Engineer: The binder covers the first strand of a putative 2-iminobutanoate/2-iminopropanoate deaminase, along with nearby loops and part of a helix.

The target is: MVFLSGCIPLVPETMKVIEGGIEEQTRQAFRNFQAVLKASGCTTNDVVKTTVFLQSLGDFGKVNEIYAEIFGEHKPARSCVEVAKLPLGVLFEIEGIAVRK

The starting minibinder is: SNDKVIINLLMIKKGDPDDYVPVSMFVDLPPDASPEEIEEAFLRKLEELRKEYPGYIPEPIGLPQNPKYSEDFLEALEKFLQ

Predicted complex (target, then binder):
């Protein structure tokens, strides 16, 4: 089993939050999530559970479009929670559980 | 086979919150590891980070979605910060 704590929209090269709004932040957080999965011997197809944290549920529609694009036909169990504050004031964070085959 | 627990952290410079380094801490644990063994494994990794990032304080980005691992990580972190 692989237990991944939160990924946030940090740009690896600059170590800063990516410039832009929810679309840019969600895509960067997913790139980071995919990179850590790969380092653990997993892909997004191995993910069985996600928890998504949003600064605002008003962003859910756009986040869901990107989420569906990333996971494709694979549909992990998902929780989505609105929170008062995320690290570094980011708009999006994702955690996960994966199973290697 | 072992579980893999990945703790994403911000190593933040004491006294300068704009000076931080994102780090992923990778820990391999036998599924039957005791709470003490789990806590000790996390503490060893945190001490390695202290040596690599002197003057920085770890701040976790979320916790692993497993109550056993989150509890033992928080115990390790508490001891580390003392």
């Amino acid at each position: 089993m692989v237990f991944l704590s939160g990924c946030i929209p940090l740009v690896p090269e600059t170590m800063k939050v990516i410039e832009g709004g929810i679309e840019e932040q969600t895509r960067q957080a997913f790139r980071n999530f995919q990179a850590v999965l790969k380092a653990s011997g997993c892909t997004t197809n191995d993910v069985v559970k996600t928890t998504v944290f949003l600064q605002s549920l008003g962003d859910f529609g756009k986040v869901n479009e990107i989420y569906a694009e990333i996971f494709g036909e694979h549909k992990p169990a998902r929780s989505c929670v609105e929170v008062a504050k995320l690290p570094l004031g980011v708009l999006f964070e994702i955690e996960g559980i994966a199973v290697r085959k | 086979s072992n579980d893999k627990v990945i703790i994403n952290l911000l190593m933040i410079k004491k006294g300068d919150p704009d000076d931080y380094v994102p780090v992923s801490m990778f820990v391999d644990l036998p599924p039957d590891a005791s709470p003490e063994e789990i806590e000790e494994a996390f503490l060893r990794k945190l001490e390695e980070l202290r040596k690599e990032y002197p003057g920085y304080i770890p701040e976790p980005i979320g916790l692993p979605q497993n109550p056993k691992y989150s509890e033992d990580f928080l115990e390790a972190l508490e001891k580390f910060l003392q």

Analyst: The binder's first strand pairs with the target's, backbone to backbone. All structures and binding effects here are computed, not measured. Residues are the binder's unless marked as the target's.

Engineer: What about I6→V with N66→F? I6, in the pairing strand, packs against target L4 and V36; loop residue N66 touches target F3.

Analyst: Together they are predicted to be neutral, so the start remains the current lead. V6 keeps those contacts and F66 reaches more of the target, but I61 loses its backbone hydrogen bonds, perhaps offsetting any gain.

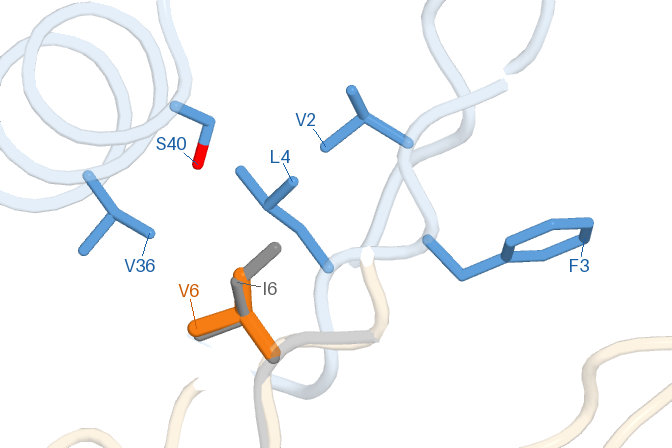
I6→V near target L4 and V36, with the old side chain gray, the new orange and target residues blue. The close-ups each come from a single predicted structure, whose polar contacts are dashed; the text goes by what most predictions agree on, which may be fewer bonds.

Engineer: And V5→Y with N66→I? V5 only grazes target F3, which N66 contacts.

Analyst: This design ranks far lower. Y5 packs against target F3, but I66 makes no lasting contact and packing on the target helix thins. Either replacement could be responsible.

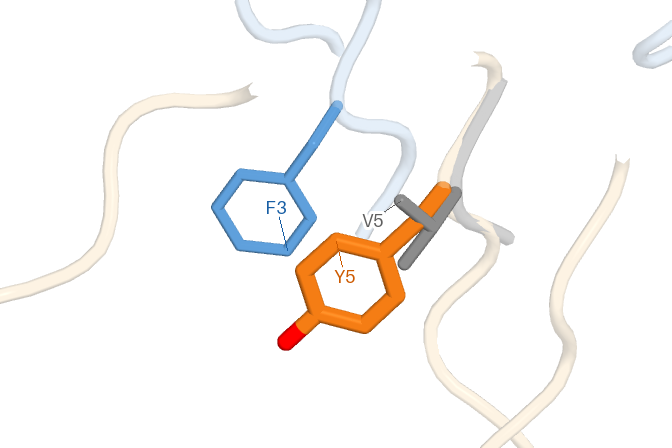
V5→Y beside target F3.

Engineer: What does Q65→P do? This loop glutamine hydrogen-bonds to target T51 and E95 and touches target I97.

Analyst: It is predicted to strengthen binding and becomes the current lead. Proline gives up those hydrogen bonds but packs against target F3, L4, E95 and I97. A compact nonpolar ring probably suits this largely hydrophobic patch, and may stiffen the loop.

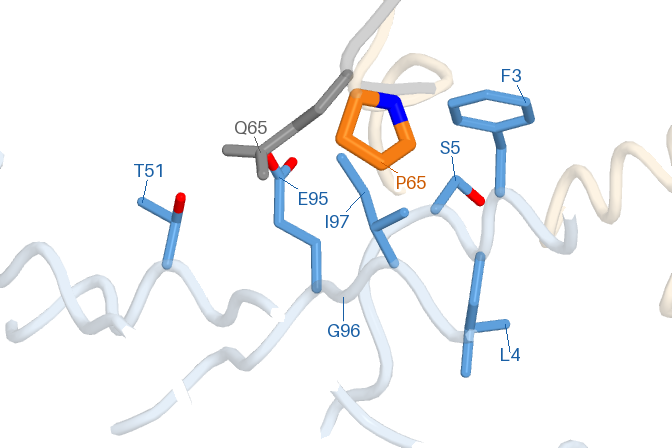
Q65→P among target F3, L4, T51, E95 and I97.

Engineer: How about I6→F with F26→W? Both old residues touch target V36, and F26, on the second strand, also meets target A39.

Analyst: The pair is predicted to be highly deleterious. No reliable bound arrangement emerges, so crowding against the target helix is only a guess.

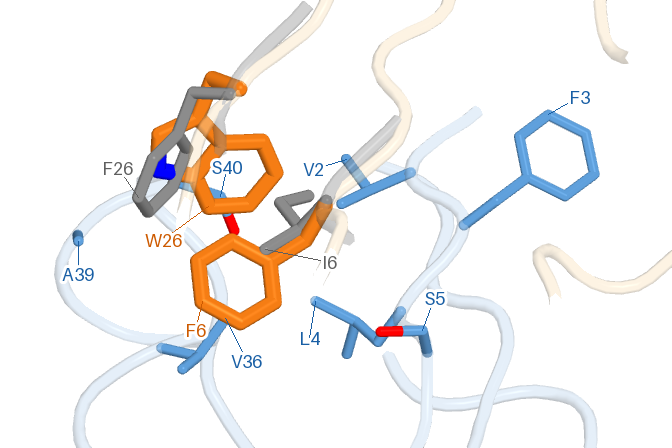
I6→F and F26→W near target V36 and A39.

Engineer: What of K4→L with E75→K? K4 lies against target V2, S40 and the similarly charged R100. Helical E75 has no stable target contact.

Analyst: These are predicted to be beneficial and are carried forward. L4 keeps the packing and strand pairing, and D28 gains a salt bridge to target R100. Relief of charge repulsion is plausible, though K75, still out of contact, may contribute.

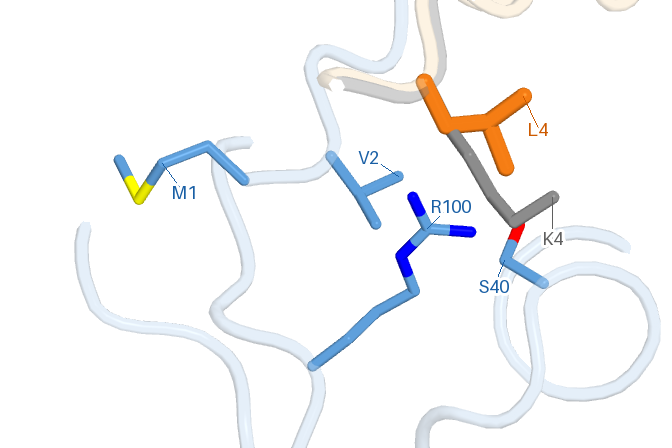
K4→L beside target V2, S40 and R100.

Engineer: Consider I6→M with P64→V. I6 now packs against target V2, L4 and V36; loop residue P64 brushes target S5.

Analyst: They are predicted to weaken binding greatly. M6 loses target V2, V64 only skims target F3, and P65 leaves target E95. Losing a strand-favoring branched residue or a rigid proline could each matter.

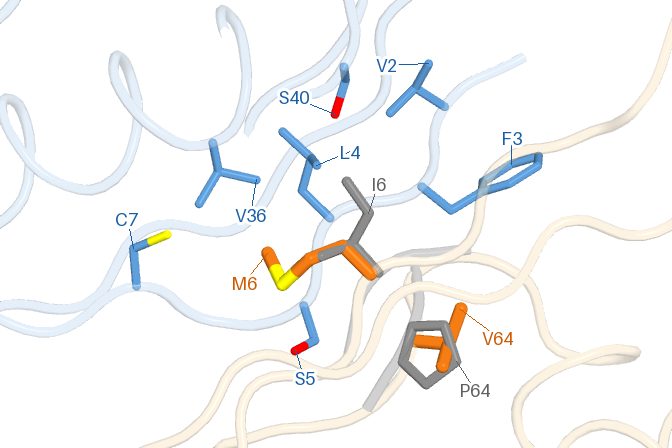
I6→M and P64→V around target V2, F3, L4, S5 and V36.

Engineer: And I61→H with Y69→E? I61 rests on target I8, and Y69, in the second helix, on target F3.

Analyst: That design ranks much lower. H61 adds a hydrogen bond to target G6 and contact with target P87, but E69 hardly reaches target F3, and the D28 salt bridge disappears. Losing aromatic cover for that phenylalanine may be costly.

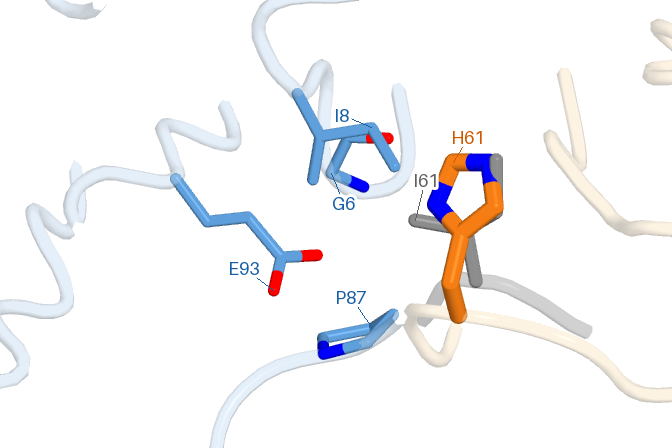
I61→H near target G6, I8 and P87.

Engineer: What about D3→N, L4→I, K45→A and L46→F? D3 contacts target M1 and F3, and L4 target V2, S40 and R100. Helical K45 and L46 make no steady contact.

Analyst: The set is predicted to be harmful. N3 keeps its contacts and I61 regains backbone bonds, but I4 loses target S40 and the D28 salt bridge goes. Leucine's shape may fit better, though no replacement is isolated.

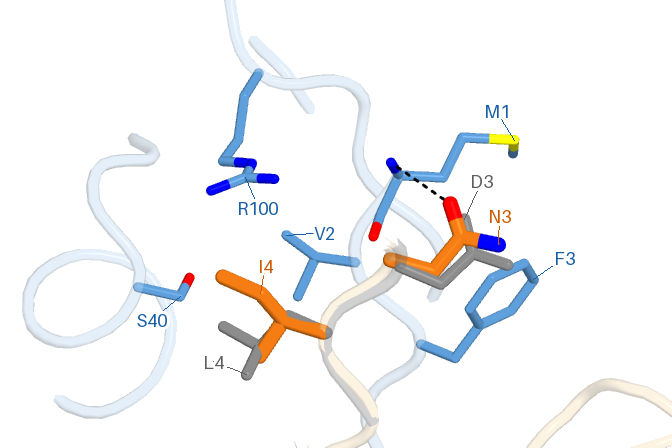
L4→I and D3→N near target M1, V2, F3, S40 and R100.

Engineer: Take I6→V, D18→E, D28→E and E40→A. I6 touches target V2, L4 and V36, D18's backbone bonds to target K16, and D28 pairs with target R100. Helical E40 has no lasting contact.

Analyst: This combination is predicted to be helpful and becomes the current lead. V6 loses target V2, while both new glutamates preserve their predecessors' interactions. The contacts don't explain the gain.

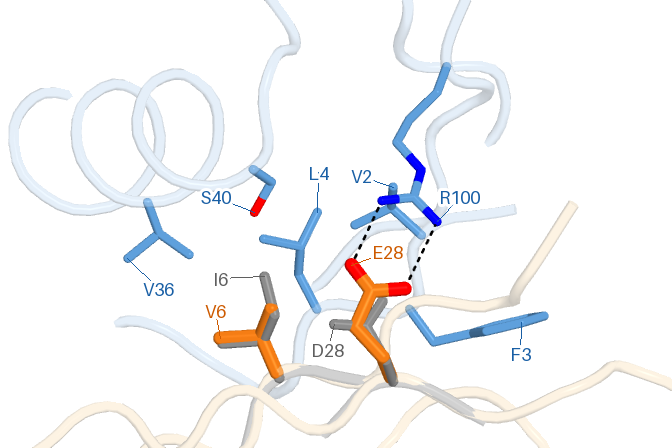
I6→V and D28→E with target L4, V36 and R100.

Engineer: How do L10→Y and F26→W fare? L10, in the first strand, touches target L88, and F26 target A39.

Analyst: They rank far lower. Y10 keeps its partner and W26 adds target V36 and S40, but V6 loses target L4 and E18 loses target K16. The larger rings may displace their neighbors.

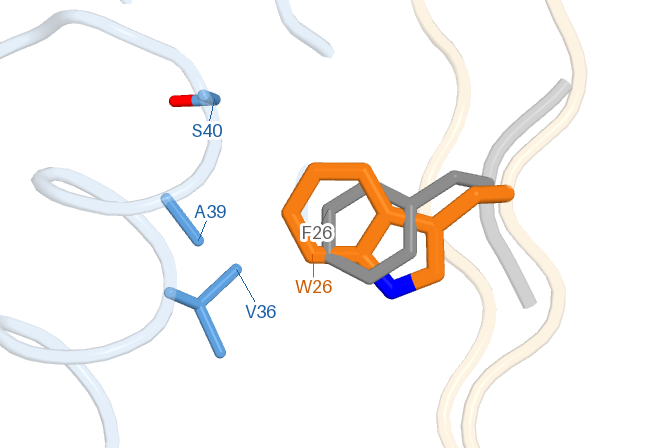
F26→W against target V36, A39 and S40.

Engineer: And Y20→V alone? This second-strand tyrosine packs against target L88.

Analyst: It is predicted to weaken binding. Valine loses that contact and only brushes target M15, while E18's backbone bond goes too. It seems too short to cover the target leucine.

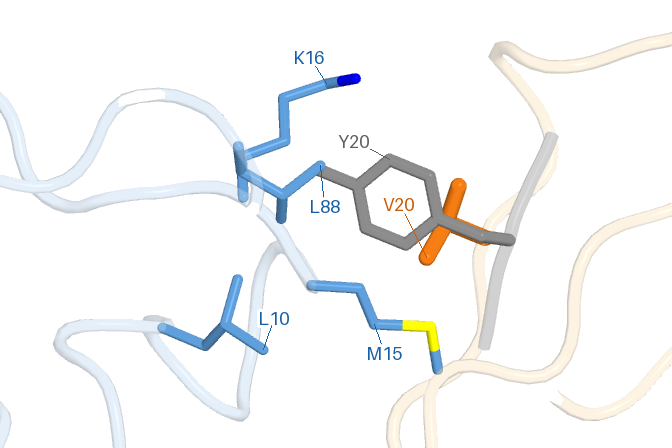
Y20→V near target M15, K16 and L88.

Engineer: What about L10→W with P22→M? L10 meets target L88, and P22, in the second strand, meets target L10 and M15.

Analyst: The design is predicted to be strongly deleterious. M22 keeps its partners and W10 adds target I8 and L10, but Y20 leaves target L88, and V21 leaves target M15. Extra bulk probably disturbs the fit along these loops.

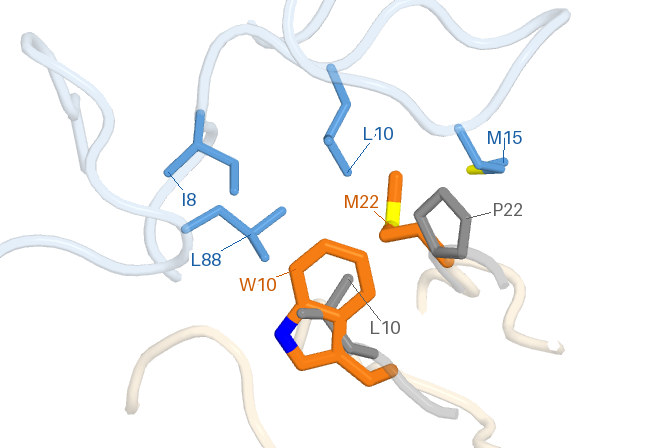
L10→W and P22→M among target I8, L10, M15 and L88.

Engineer: What does N8→D do? N8, in the pairing strand, hydrogen-bonds to the backbone of target S5 and G6.

Analyst: It ranks lower. D8 keeps its own backbone bond and touches target G6, but the side-chain hydrogen bonds vanish. The likely reason is that asparagine's amide can donate to backbone carbonyls, whereas charged aspartate cannot.

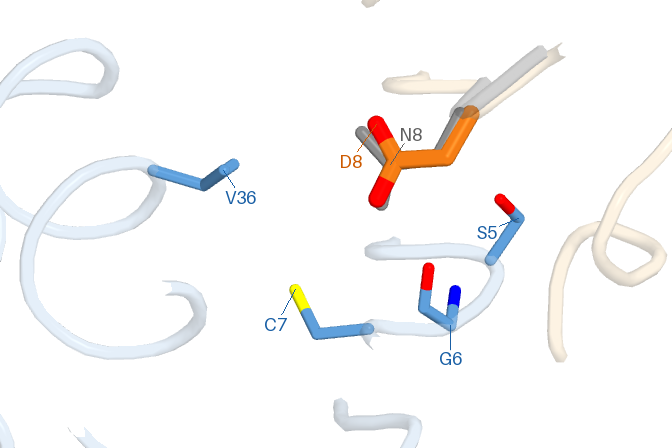
N8→D beside target S5 and G6.

Engineer: And N8→F, E18→A, P22→A and I61→M? N8 bonds to target S5 and G6, and E18 to target K16. P22 touches target L10 and M15, and I61 target I8.

Analyst: These are predicted to weaken binding sharply. F8 retains only its backbone bond, A18 loses contact and A22 scarcely reaches its partners. M61 adds target L10 and P87, apparently without compensating.

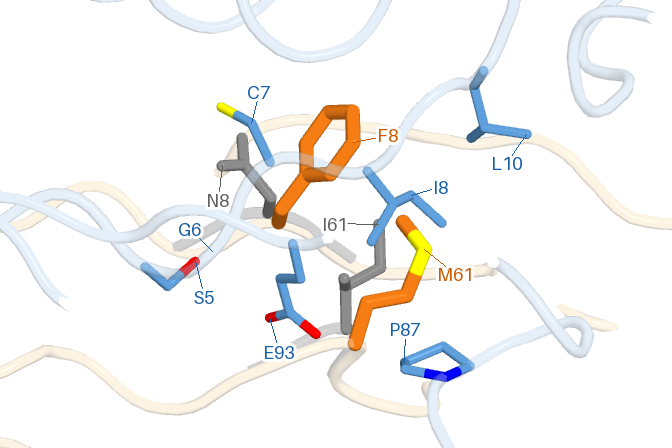
N8→F and I61→M near target S5, G6, I8, L10 and P87.

Engineer: What of I61→L with P65→R? I61 touches target I8, and P65 target F3, L4, E95 and I97.

Analyst: The pair is predicted to be harmful. L61 adds target P87, and R65 forms a salt bridge with target E95 but loses target F3 and L4. Nonpolar packing may matter more here than charge pairing.

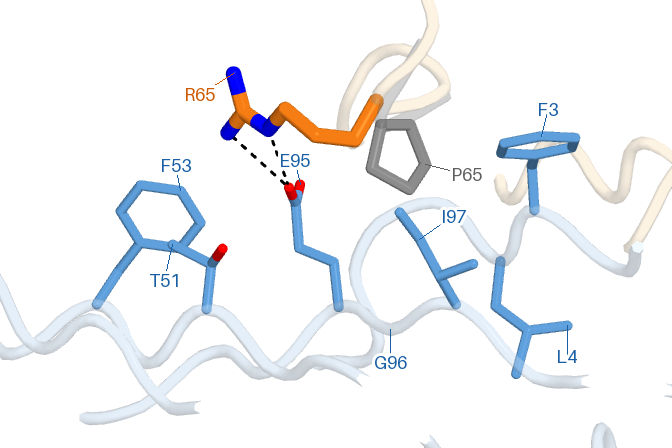
P65→R near target F3, L4, E95 and I97.

Engineer: How about V6→F with N66→R? V6 packs against target L4 and V36, and N66 against target F3.

Analyst: This ranks much lower. F6 keeps the strand pairing but loses target L4, and R66 finds no stable partner. The ring may be too large, although arginine could share the blame.

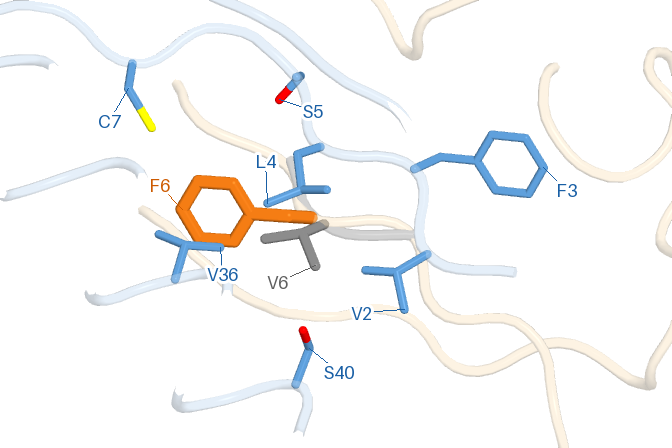
V6→F near target L4 and V36.

Engineer: Consider L4→I, L10→I, S24→D and I61→L. L4 touches target V2, S40 and R100, L10 target L88, and I61 target I8. Second-strand S24 grazes target V36.

Analyst: They are predicted to be deleterious. I4 keeps its contacts, D24 stays marginal and L61 adds target P87, but I10 barely reaches target L88 and the E28 salt bridge is lost. Either loss could contribute.

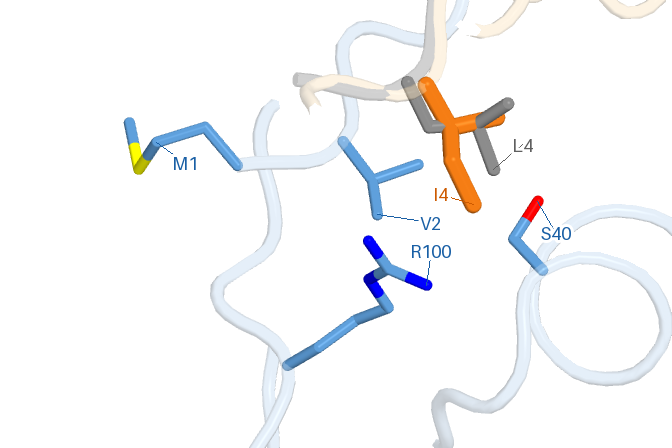
L4→I beside target V2, S40 and R100.

Engineer: And D3→S, L10→G, E28→A and L63→F? D3 contacts target M1 and F3, L10 target L88, and E28 target R100. Loop residue L63 skims target S5 and E95.

Analyst: That design ranks far lower, with no dependable model of the complex. Trimming several contacting side chains together is a possible cause.

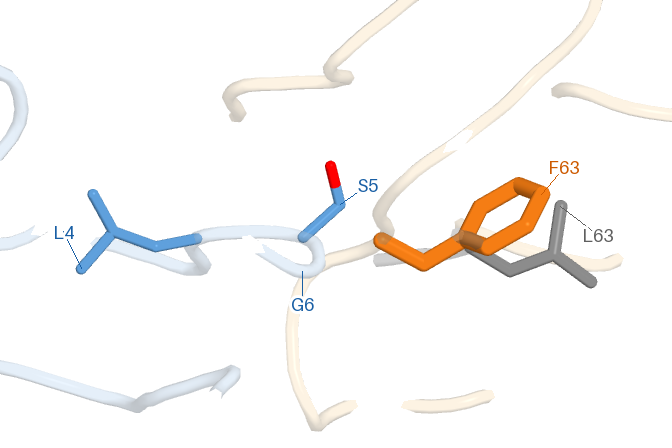
L63→F laid onto the earlier design's pose, near target L4, S5 and G6.

Engineer: Which design ranks highest overall?

Analyst: The one carrying K4→L, I6→V, D18→E, D28→E, E40→A, Q65→P and E75→K. It ranks far above the start, and its interface is predicted with confidence.

Its sequence is: SNDLVVINLLMIKKGDPEDYVPVSMFVELPPDASPEEIEAAFLRKLEELRKEYPGYIPEPIGLPPNPKYSEDFLKALEKFLQ

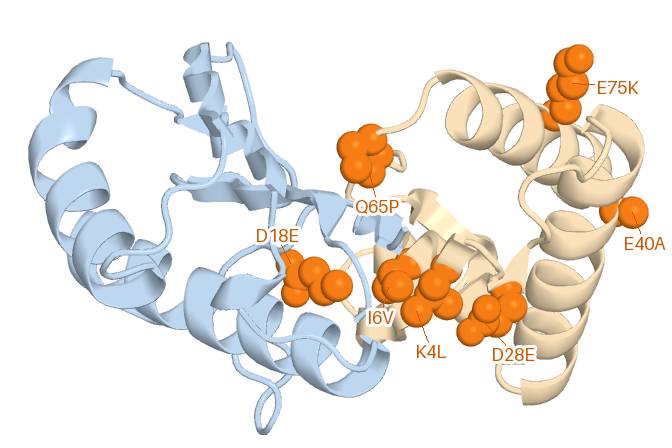
The final complex, with the target pale blue, the binder pale orange and side chains that differ from the start as orange spheres.

Engineer: What does this target want from a binder?

Analyst: The predictions favor a strand paired with target M1, F3 and S5, carrying leucine at binder position 4, valine or isoleucine at 6, and asparagine at 8 to donate hydrogen bonds. They favor proline at 65 on the hydrophobic patch, and tyrosine at 20 to cover target L88. With less certainty, since these replacements come in groups, they favor an acid at 28 facing target R100 and keeping L10, P22, F26 and Y69 for packing.

They suggest avoiding positive charge at 4, larger side chains at 6, 10 and 26, aspartate at 8 and a short residue at 20. Added contacts often accompany a lower rank when existing packing or hydrogen bonds are lost.